# Reshaping a nanobody against a RibD C-terminal domain protein

A tryptophan on a helix is the landmark of this site on the RibD C-terminal domain protein from Bacteroidales. Near it lie a tyrosine and a stretch of loop mixing hydrophobic and charged residues. Nothing was tested at the bench: all structures and effects on binding were predicted by a model.

Target sequence: MATVQILAFITLDGYLAHRTTFPDLWGHPEKYGITRIREDALSRLDPEVSFISLTEWKRGHSGVYLAEATPETLPFTDSLLRFRMADELVLYILPCFQGEGSRLFEGSPDPSTWKLAGTRCFRGDVCRLHYRRVPGG

Starting binder, a 117-residue nanobody: QVQLQESGGGLVQAGGSLRLSCKASGIIFSKYLMTWYRQAPGKERELVALINSRGKSATVDSVKGRFTISRDNVQNTVYLEMNNLKPEDTAVYYCNARVNLGRDQYWGQGTQVTVSS

The two are predicted to dock like this:
């Protein structure tokens, strides 16, 4: 079954990072492993994709579909989490407090367990956390 | 005007090989995710293989190791190389183009593949 992966950039105080924060990261995504994540995906997911269609596209093969969480796509990525369509989280933690903005899933998500699959530190005190959803209960 | 034109279908004995082609016009082909689907009589259309704009590909488990998808961005053509064909591979094969999953898509008219036992 193919993997739905959410990519998000989060400040220390839990907000989705503004594009004005850490311009080296946004200007040079290859230095932070971001370019590889984007290139490894079979497709980016458009926020208008139906979950019926996504379920069909996940069947019968392996590969990655990528959803990037931004303030503009947040309703879609929140829905992926709420309906258990998200299989992996790739979280870049930026070493700053932003004090305002949107959070990754602002409601109460259904309880679920995630396993840490990897961590990596990059220049500028940026850290990446990779989580996989634990199937079932 | 977008057009996808499949070719290369036909009748083949079990264990045989075919190469399907799909030539695209009216799109910037190098930007598109290209997909092969198939539909057997009385069954739902199913995904077979896909290849993205950067050449990363996937095939469904039922054809893995037997079918290979590739693309030629100079000729605006996507290919499906089908080896070790089985009667259950009998279907109309369709070419599909889209930029991202969930956006507008274009379909070819289909090409028949028939595998005799």
């Amino acid at each position: 079954m193919a993997t739905v992966q959410i990519l998000a950039f989060i400040t220390l105080d839990g907000y989705l990072a503004h594009r004005t924060t850490f311009p080296d990261l946004w200007g040079h995504p290859e230095k932070y492993g971001i370019t590889r994540i984007r290139e490894d995906a079979l497709s980016r997911l458009d926020p208008e994709v139906s979950f019926i269609s996504l379920t069909e596209w996940k069947r019968g093969h392996s590969g990655v579909y990528l959803a990037e969480a931004t303030p503009e796509t947040l309703p879609f990525t929140d829905s992926l989490l709420r309906f258990r369509m998200a299989d992996e989280l790739v979280l870049y933690i930026l070493p700053c407090f932003q004090g305002e903005g949107s959070r990754l899933f602002e409601g109460s998500p259904d309880p679920s367990t995630w396993k840490l699959a990897g961590t990596r530190c990059f220049r500028g005190d940026v850290c990446r956390l990779h989580y996989r959803r634990v199937p079932g209960g | 005007q977008v057009q996808l034109q499949e070719s290369g279908g036909g009748l083949v004995q079990a264990g045989g090989s075919l190469r399907l082609s799909c030539k695209a016009s009216g799109i910037i082909f190098s930007k598109y995710l290209m997909t092969w689907y198939r539909q057997a009589p009385g069954k739902e259309r199913e995904l077979v293989a896909l290849i993205n704009s950067r050449g990363k590909s996937a095939t469904v488990d039922s054809v893995k190791g037997r079918f290979t998808i590739s693309r030629d961005n100079v000729q605006n053509t996507v290919y499906l190389e089908m080896n070790n064909l089985k009667p259950e591979d009998t279907a109309v094969y369709y070419c599909n183009a889209r930029v991202n999953l969930g956006r507008d898509q274009y379909w070819g008219q289909g090409t028949q593949v028939t595998v005799s036992s």

Numbering runs sequentially along each chain, without an antibody scheme. Initially, binder residues L33, L50, R98 and L101 touched the target's W57. CDR2 lay along target residues E39 to L42, while CDR3 met S43, L45 and D46. Each step applied one or two swaps to the best design so far, called the reference.

## The CDR3 tip and the residues around it

According to the structural model, the first step, L101I+D104R, increased binding. In CDR3, I101 kept the leucine's backbone hydrogen bonds to target S43 and D46 and its contacts with L45, W57 and Y65, trading V49 for closer contact with S43. Isoleucine branches nearer the backbone and may have suited this hydrophobic patch. Position 104 had no lasting contact before or after, though its charge reversal could have mattered. Neither swap was isolated, and both entered the reference.

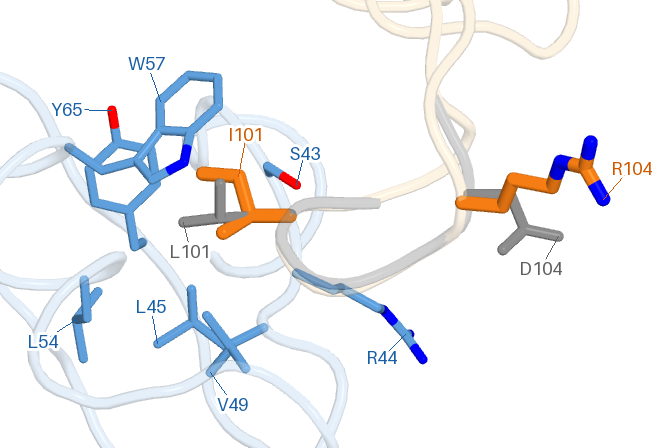
L101I+D104R near target S43, L45, W57 and Y65, with old side chains gray, new ones orange and target residues blue. These views use one predicted model apiece and draw its polar contacts as dashes; the discussion ignores those that don't recur across predictions.

N52M+R98M was predicted to be a large regression from the reference. The model could not place the variant reliably. In CDR2, N52 had hydrogen-bonded to the backbone of target A41 and L42, while R98 in CDR3 had rested against W57. Methionine cannot replace an amide's hydrogen bonds, a plausible cost, although either swap could have been responsible.

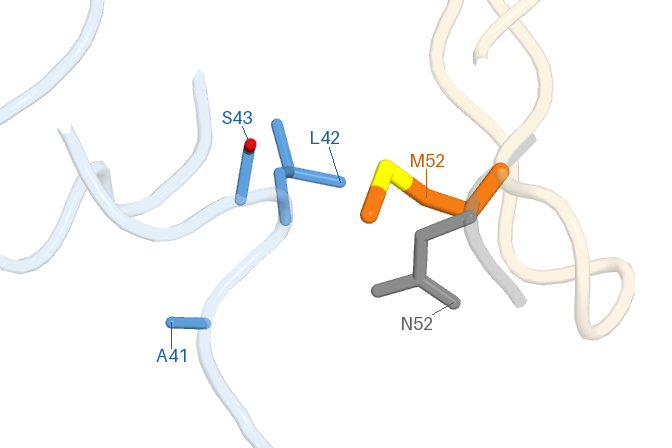
N52M beside target A41, L42 and S43.

With L33I, the complex was expected to form less readily. This CDR1 leucine had only grazed target L42 and S43. Isoleucine settled against S43, but the binder's L47 lost the W57 contact it had gained in the first step. The altered branching may have shifted the neighbouring packing, so an added contact did not make a better design.

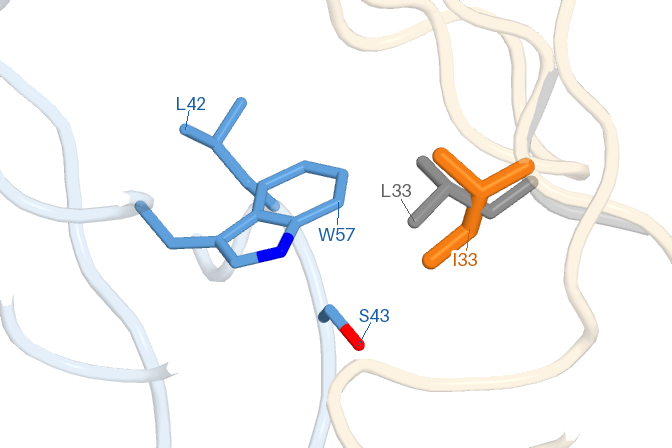
L33I near target L42, S43 and W57.

In the model, R54K+I101F decreased binding. R54 in CDR2 had touched target E39 and hydrogen-bonded to the backbone of R38 and A41; lysine, lacking the broad guanidinium group, held none of these. F101 reached target V49, S53 and L54 and added a backbone bond to R44, but gave up Y65. Either the lost CDR2 bonds or the bulkier tip could explain the decline.

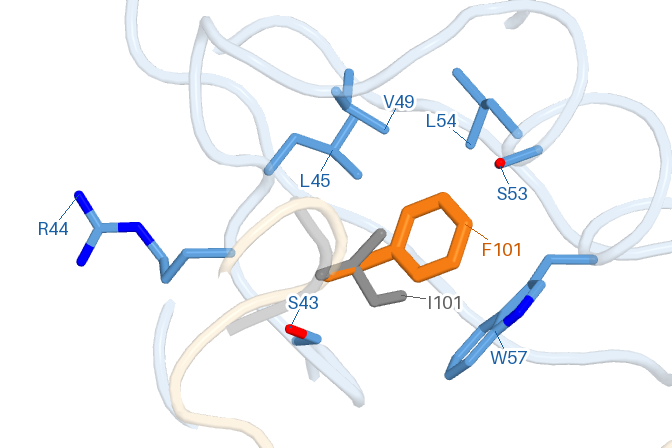
I101F among target L45, V49, S53, L54 and W57.

L33A+N100D registered as a steep predicted setback, with no dependable bound arrangement. Alanine shortened a side chain lying near target L42 and S43, and aspartate replaced a CDR3 asparagine that had leaned on R44. An acid beside an arginine looks attractive, but target D46 was also nearby and may have repelled it. The two effects could not be separated.

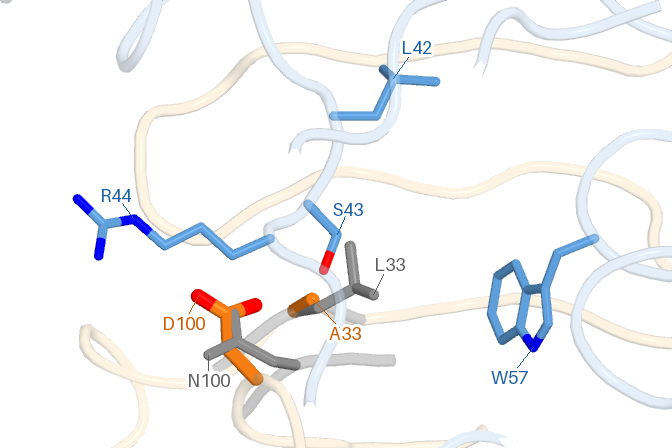
N100D+L33A laid onto the earlier design's pose, near target L42, S43, R44 and W57.

## CDR2 along the target's L42

After the binder underwent S57F, its complex was predicted to form about as readily. Serine and phenylalanine alike only brushed target L42, so the ring apparently found little to grip. Elsewhere, the binder's I101 gained a backbone bond to R44 and its K56 lost touch with L42. The swap was not kept at this step.

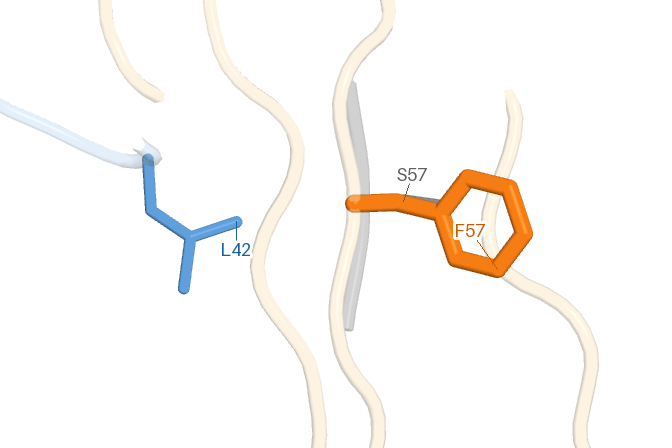
S57F beside target L42.

The structural model indicated that L50Y+I101A sharply weakened binding, and it settled on no trustworthy pose. L50 in CDR2 had lain against target L42, and I101 against L45, W57 and Y65. Tyrosine may have crowded the first spot while alanine underfilled the second. Extra bulk in one place need not compensate for a hollow in another.

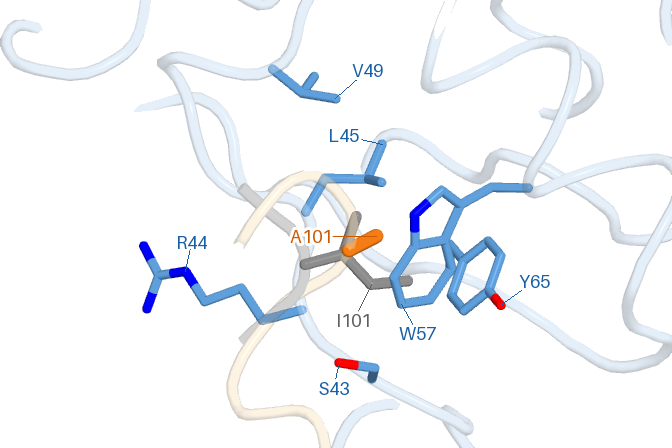
I101A among target S43, L45, W57 and Y65.

L50T+K56T fell far below the reference in predicted binding, again without a credible placement. Both original CDR2 side chains had touched target L42, and K56 had also reached D40. Two short, polar threonines probably left the leucine poorly covered, and the second removed a positive charge beside the acid.

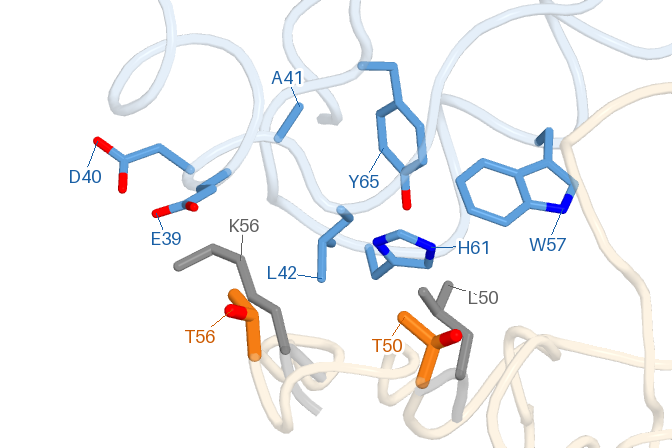
K56T+L50T near target D40, L42 and W57.

Given S57F+T59I, the complex was expected to form more readily. Binder F57 still only skimmed target L42, and I59, like the threonine before it, made just glancing contact with G60 and H61. Meanwhile, the binder's T35 came against W57. Since S57F alone had been neutral, T59I probably made the difference, by itself or together with the ring, though its own contacts did not show how. Both swaps joined the reference.

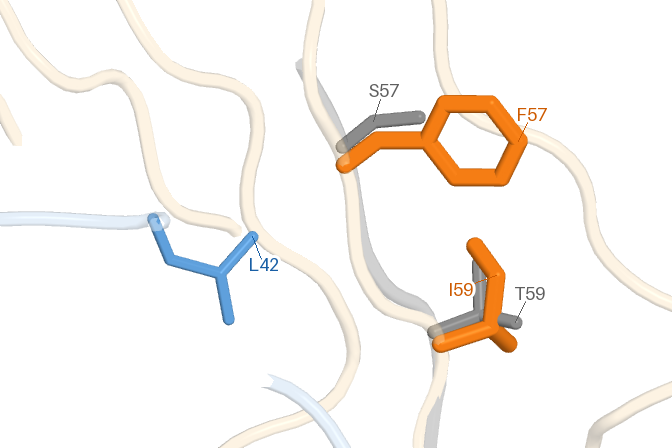
T59I+S57F with target L42.

## The surface facing the target's W57

By the model's account, L33M+I101A greatly reduced binding. M33 made firmer contact with target S43 than leucine had. A101 still made backbone bonds and touched W57 and Y65, but no longer lay against S43 or L45, and binder residues T35 and L47 both lost W57. This suggested that backbone bonds could not make up for thinner hydrophobic packing, although M33 may have shared the blame.

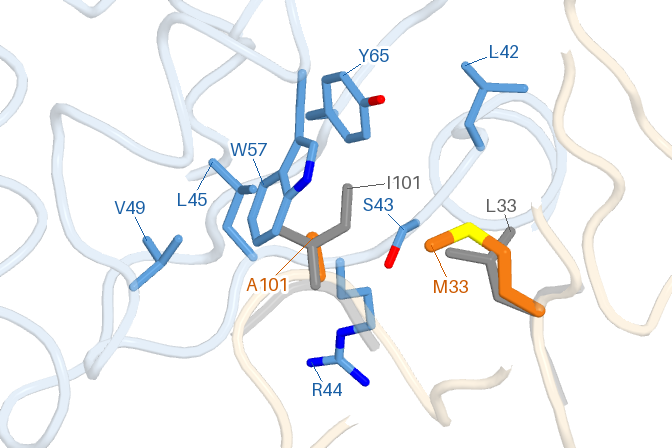
I101A+L33M near target S43, L45, W57 and Y65.

R98W+N100H marked a major computed decline from the reference. W98 touched target W57 as arginine had, and H100 kept the contact with R44 while adding a hydrogen bond to it. The contacts did not explain the outcome. Two rings may have fitted awkwardly in this part of CDR3.

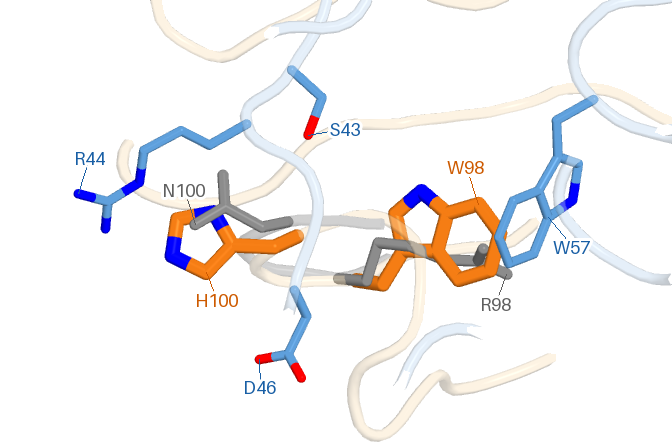
N100H+R98W near target R44, D46 and W57.

Once the binder carried L50H+F57L, the complex was predicted to form far less readily, and its geometry was uncertain. L50 had rested on target L42, which F57 had scarcely reached. Because position 57 had accepted both serine and phenylalanine, the likelier cause was histidine, a polar ring placed in hydrophobic surroundings. That remained an inference.

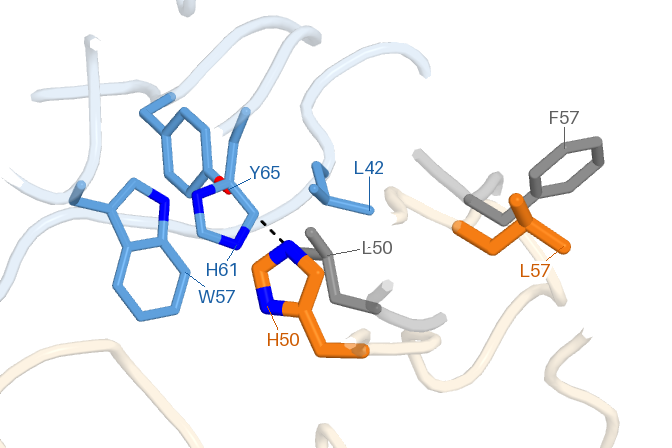
L50H+F57L near target L42, W57, H61 and Y65.

According to the model, N96M lowered binding substantially. This asparagine at the base of CDR3 had made no persistent target contact, whereas methionine reached W57. On the binder, V60 gained contact with target G60, but L47 lost W57, D61 loosened against G60 and I101 eased away from S43. The longer side chain may have intruded on an already fitted surface.

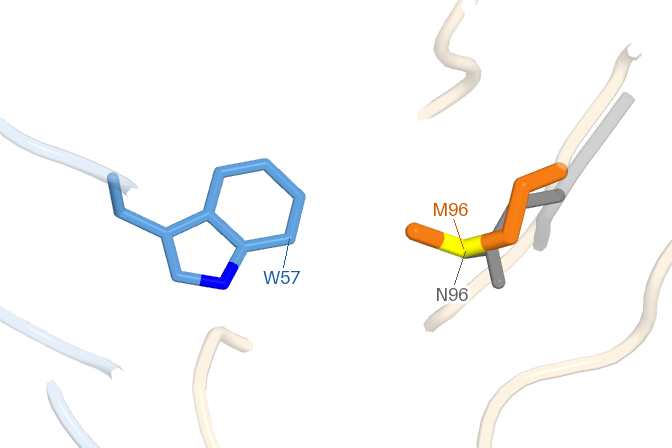
N96M beside target W57.

L50A+I101E came out as a severe predicted regression, and the model could not position it with confidence. Alanine removed most of the side chain that had met target L42. Glutamate put a negative charge where isoleucine had touched L45, W57 and Y65, close to the acidic D46. Both changes plausibly worked against a hydrophobic interface.

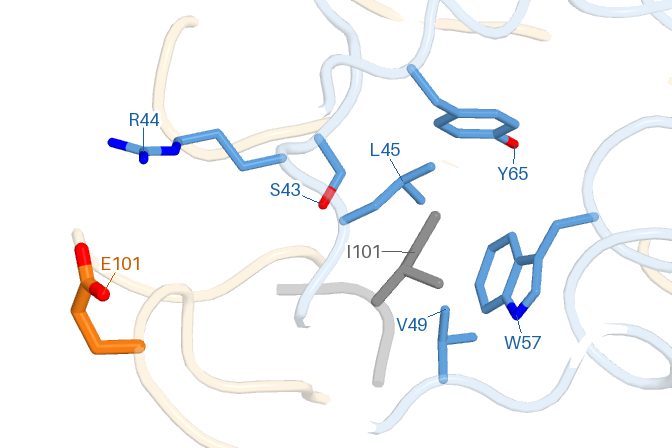
I101E laid onto the earlier design's pose, among target L45, W57 and Y65.

With R98I, the complex was expected to form more readily. Isoleucine touched target W57 just as arginine had, but with a compact, uncharged side chain. Binder L50 gained W57, V60 gained G60 and I101 added a backbone bond to R44, while L47 and D61 gave up packing against W57 and G60, respectively. Hydrophobicity alone seemed insufficient, since methionine and tryptophan here had appeared in much poorer variants, albeit with second swaps. A short, branched shape may have let the neighbours fit better. R98I was carried forward.

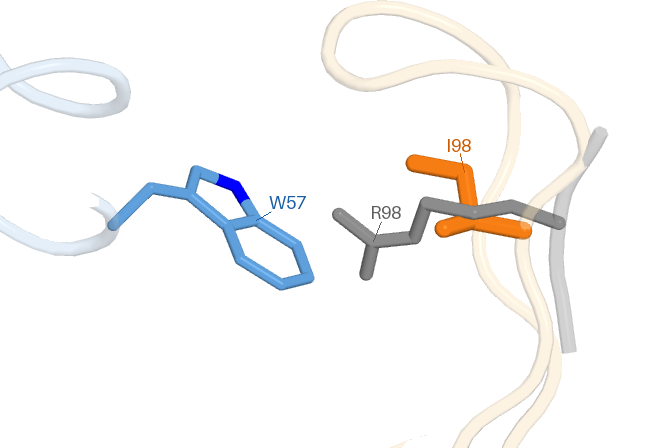
R98I beside target W57.

In the structural model, L50F decreased binding. Leucine had been resting on target W57, and phenylalanine extended to L42, H61 and Y65 as well. Binder L47 and D61 recovered their packing, but T35 and I98 lost W57, and V60 lost G60. The ring apparently won its contacts at its neighbours' expense. Together with the earlier variants, this suggested a space sized for leucine.

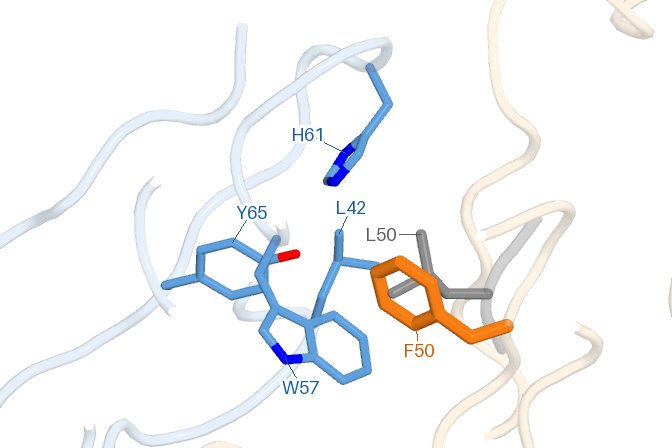
L50F among target L42, W57, H61 and Y65.

## The acidic edge

K56R showed essentially no predicted change from the reference. Arginine preserved the lysine's contacts with target D40 and L42, including a salt bridge to D40. Nearby, binder R54 gained a salt bridge to E39 but lost its hydrogen bonds to the backbone of R38, E39 and A41, perhaps an even exchange. Lysine was retained.

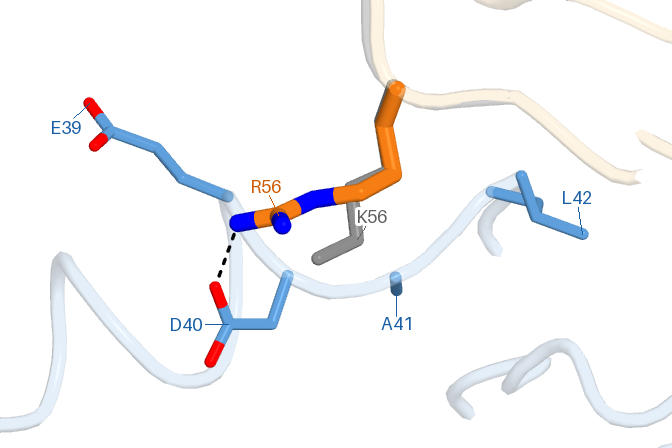
K56R near target E39, D40, A41 and L42.

## What the target wants from a binder

The best design combined S57F+T59I+R98I+L101I+D104R. Its predicted binding was far better than that of the starting nanobody, and its interface was modelled with confidence.

Final sequence: QVQLQESGGGLVQAGGSLRLSCKASGIIFSKYLMTWYRQAPGKERELVALINSRGKFAIVDSVKGRFTISRDNVQNTVYLEMNNLKPEDTAVYYCNAIVNIGRRQYWGQGTQVTVSS

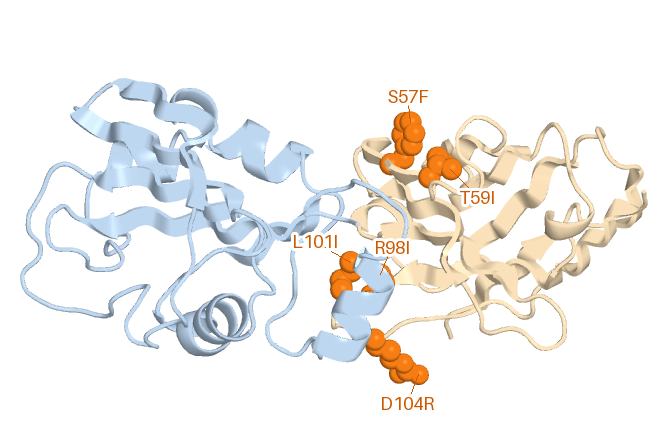
The final complex, with the target pale blue, the binder pale orange and side chains that differ from the start shown as orange spheres.

The predictions favored medium-sized aliphatic side chains around the target's W57: leucine at binder position 50 and isoleucine at 98 and 101, with T35 alongside. Position 101 served twice, covering target L45, W57 and Y65 with its side chain while its backbone bonded to S43, R44 and D46.

Around that core, the favored design kept polar partners. Binder N52 and R54 bonded to the target backbone between R38 and L42, N100 leaned on R44, and V60 and D61 met G60. Positive side chains faced the acids, with R103 at D46 and either lysine or arginine at position 56 against D40. Peripheral F57 and I59 helped as a pair, for reasons the contacts left open.

The predictions argued against a ring at binder position 50, a longer side chain at 96 and replacing L33. Evidence from paired swaps, and therefore less certain, also discouraged small or polar residues at 50, small or charged ones at 101, and removing the hydrogen-bonding groups at 52 and 54. Above all, the model favored side chains that fitted together around W57 over those that simply touched more of the target.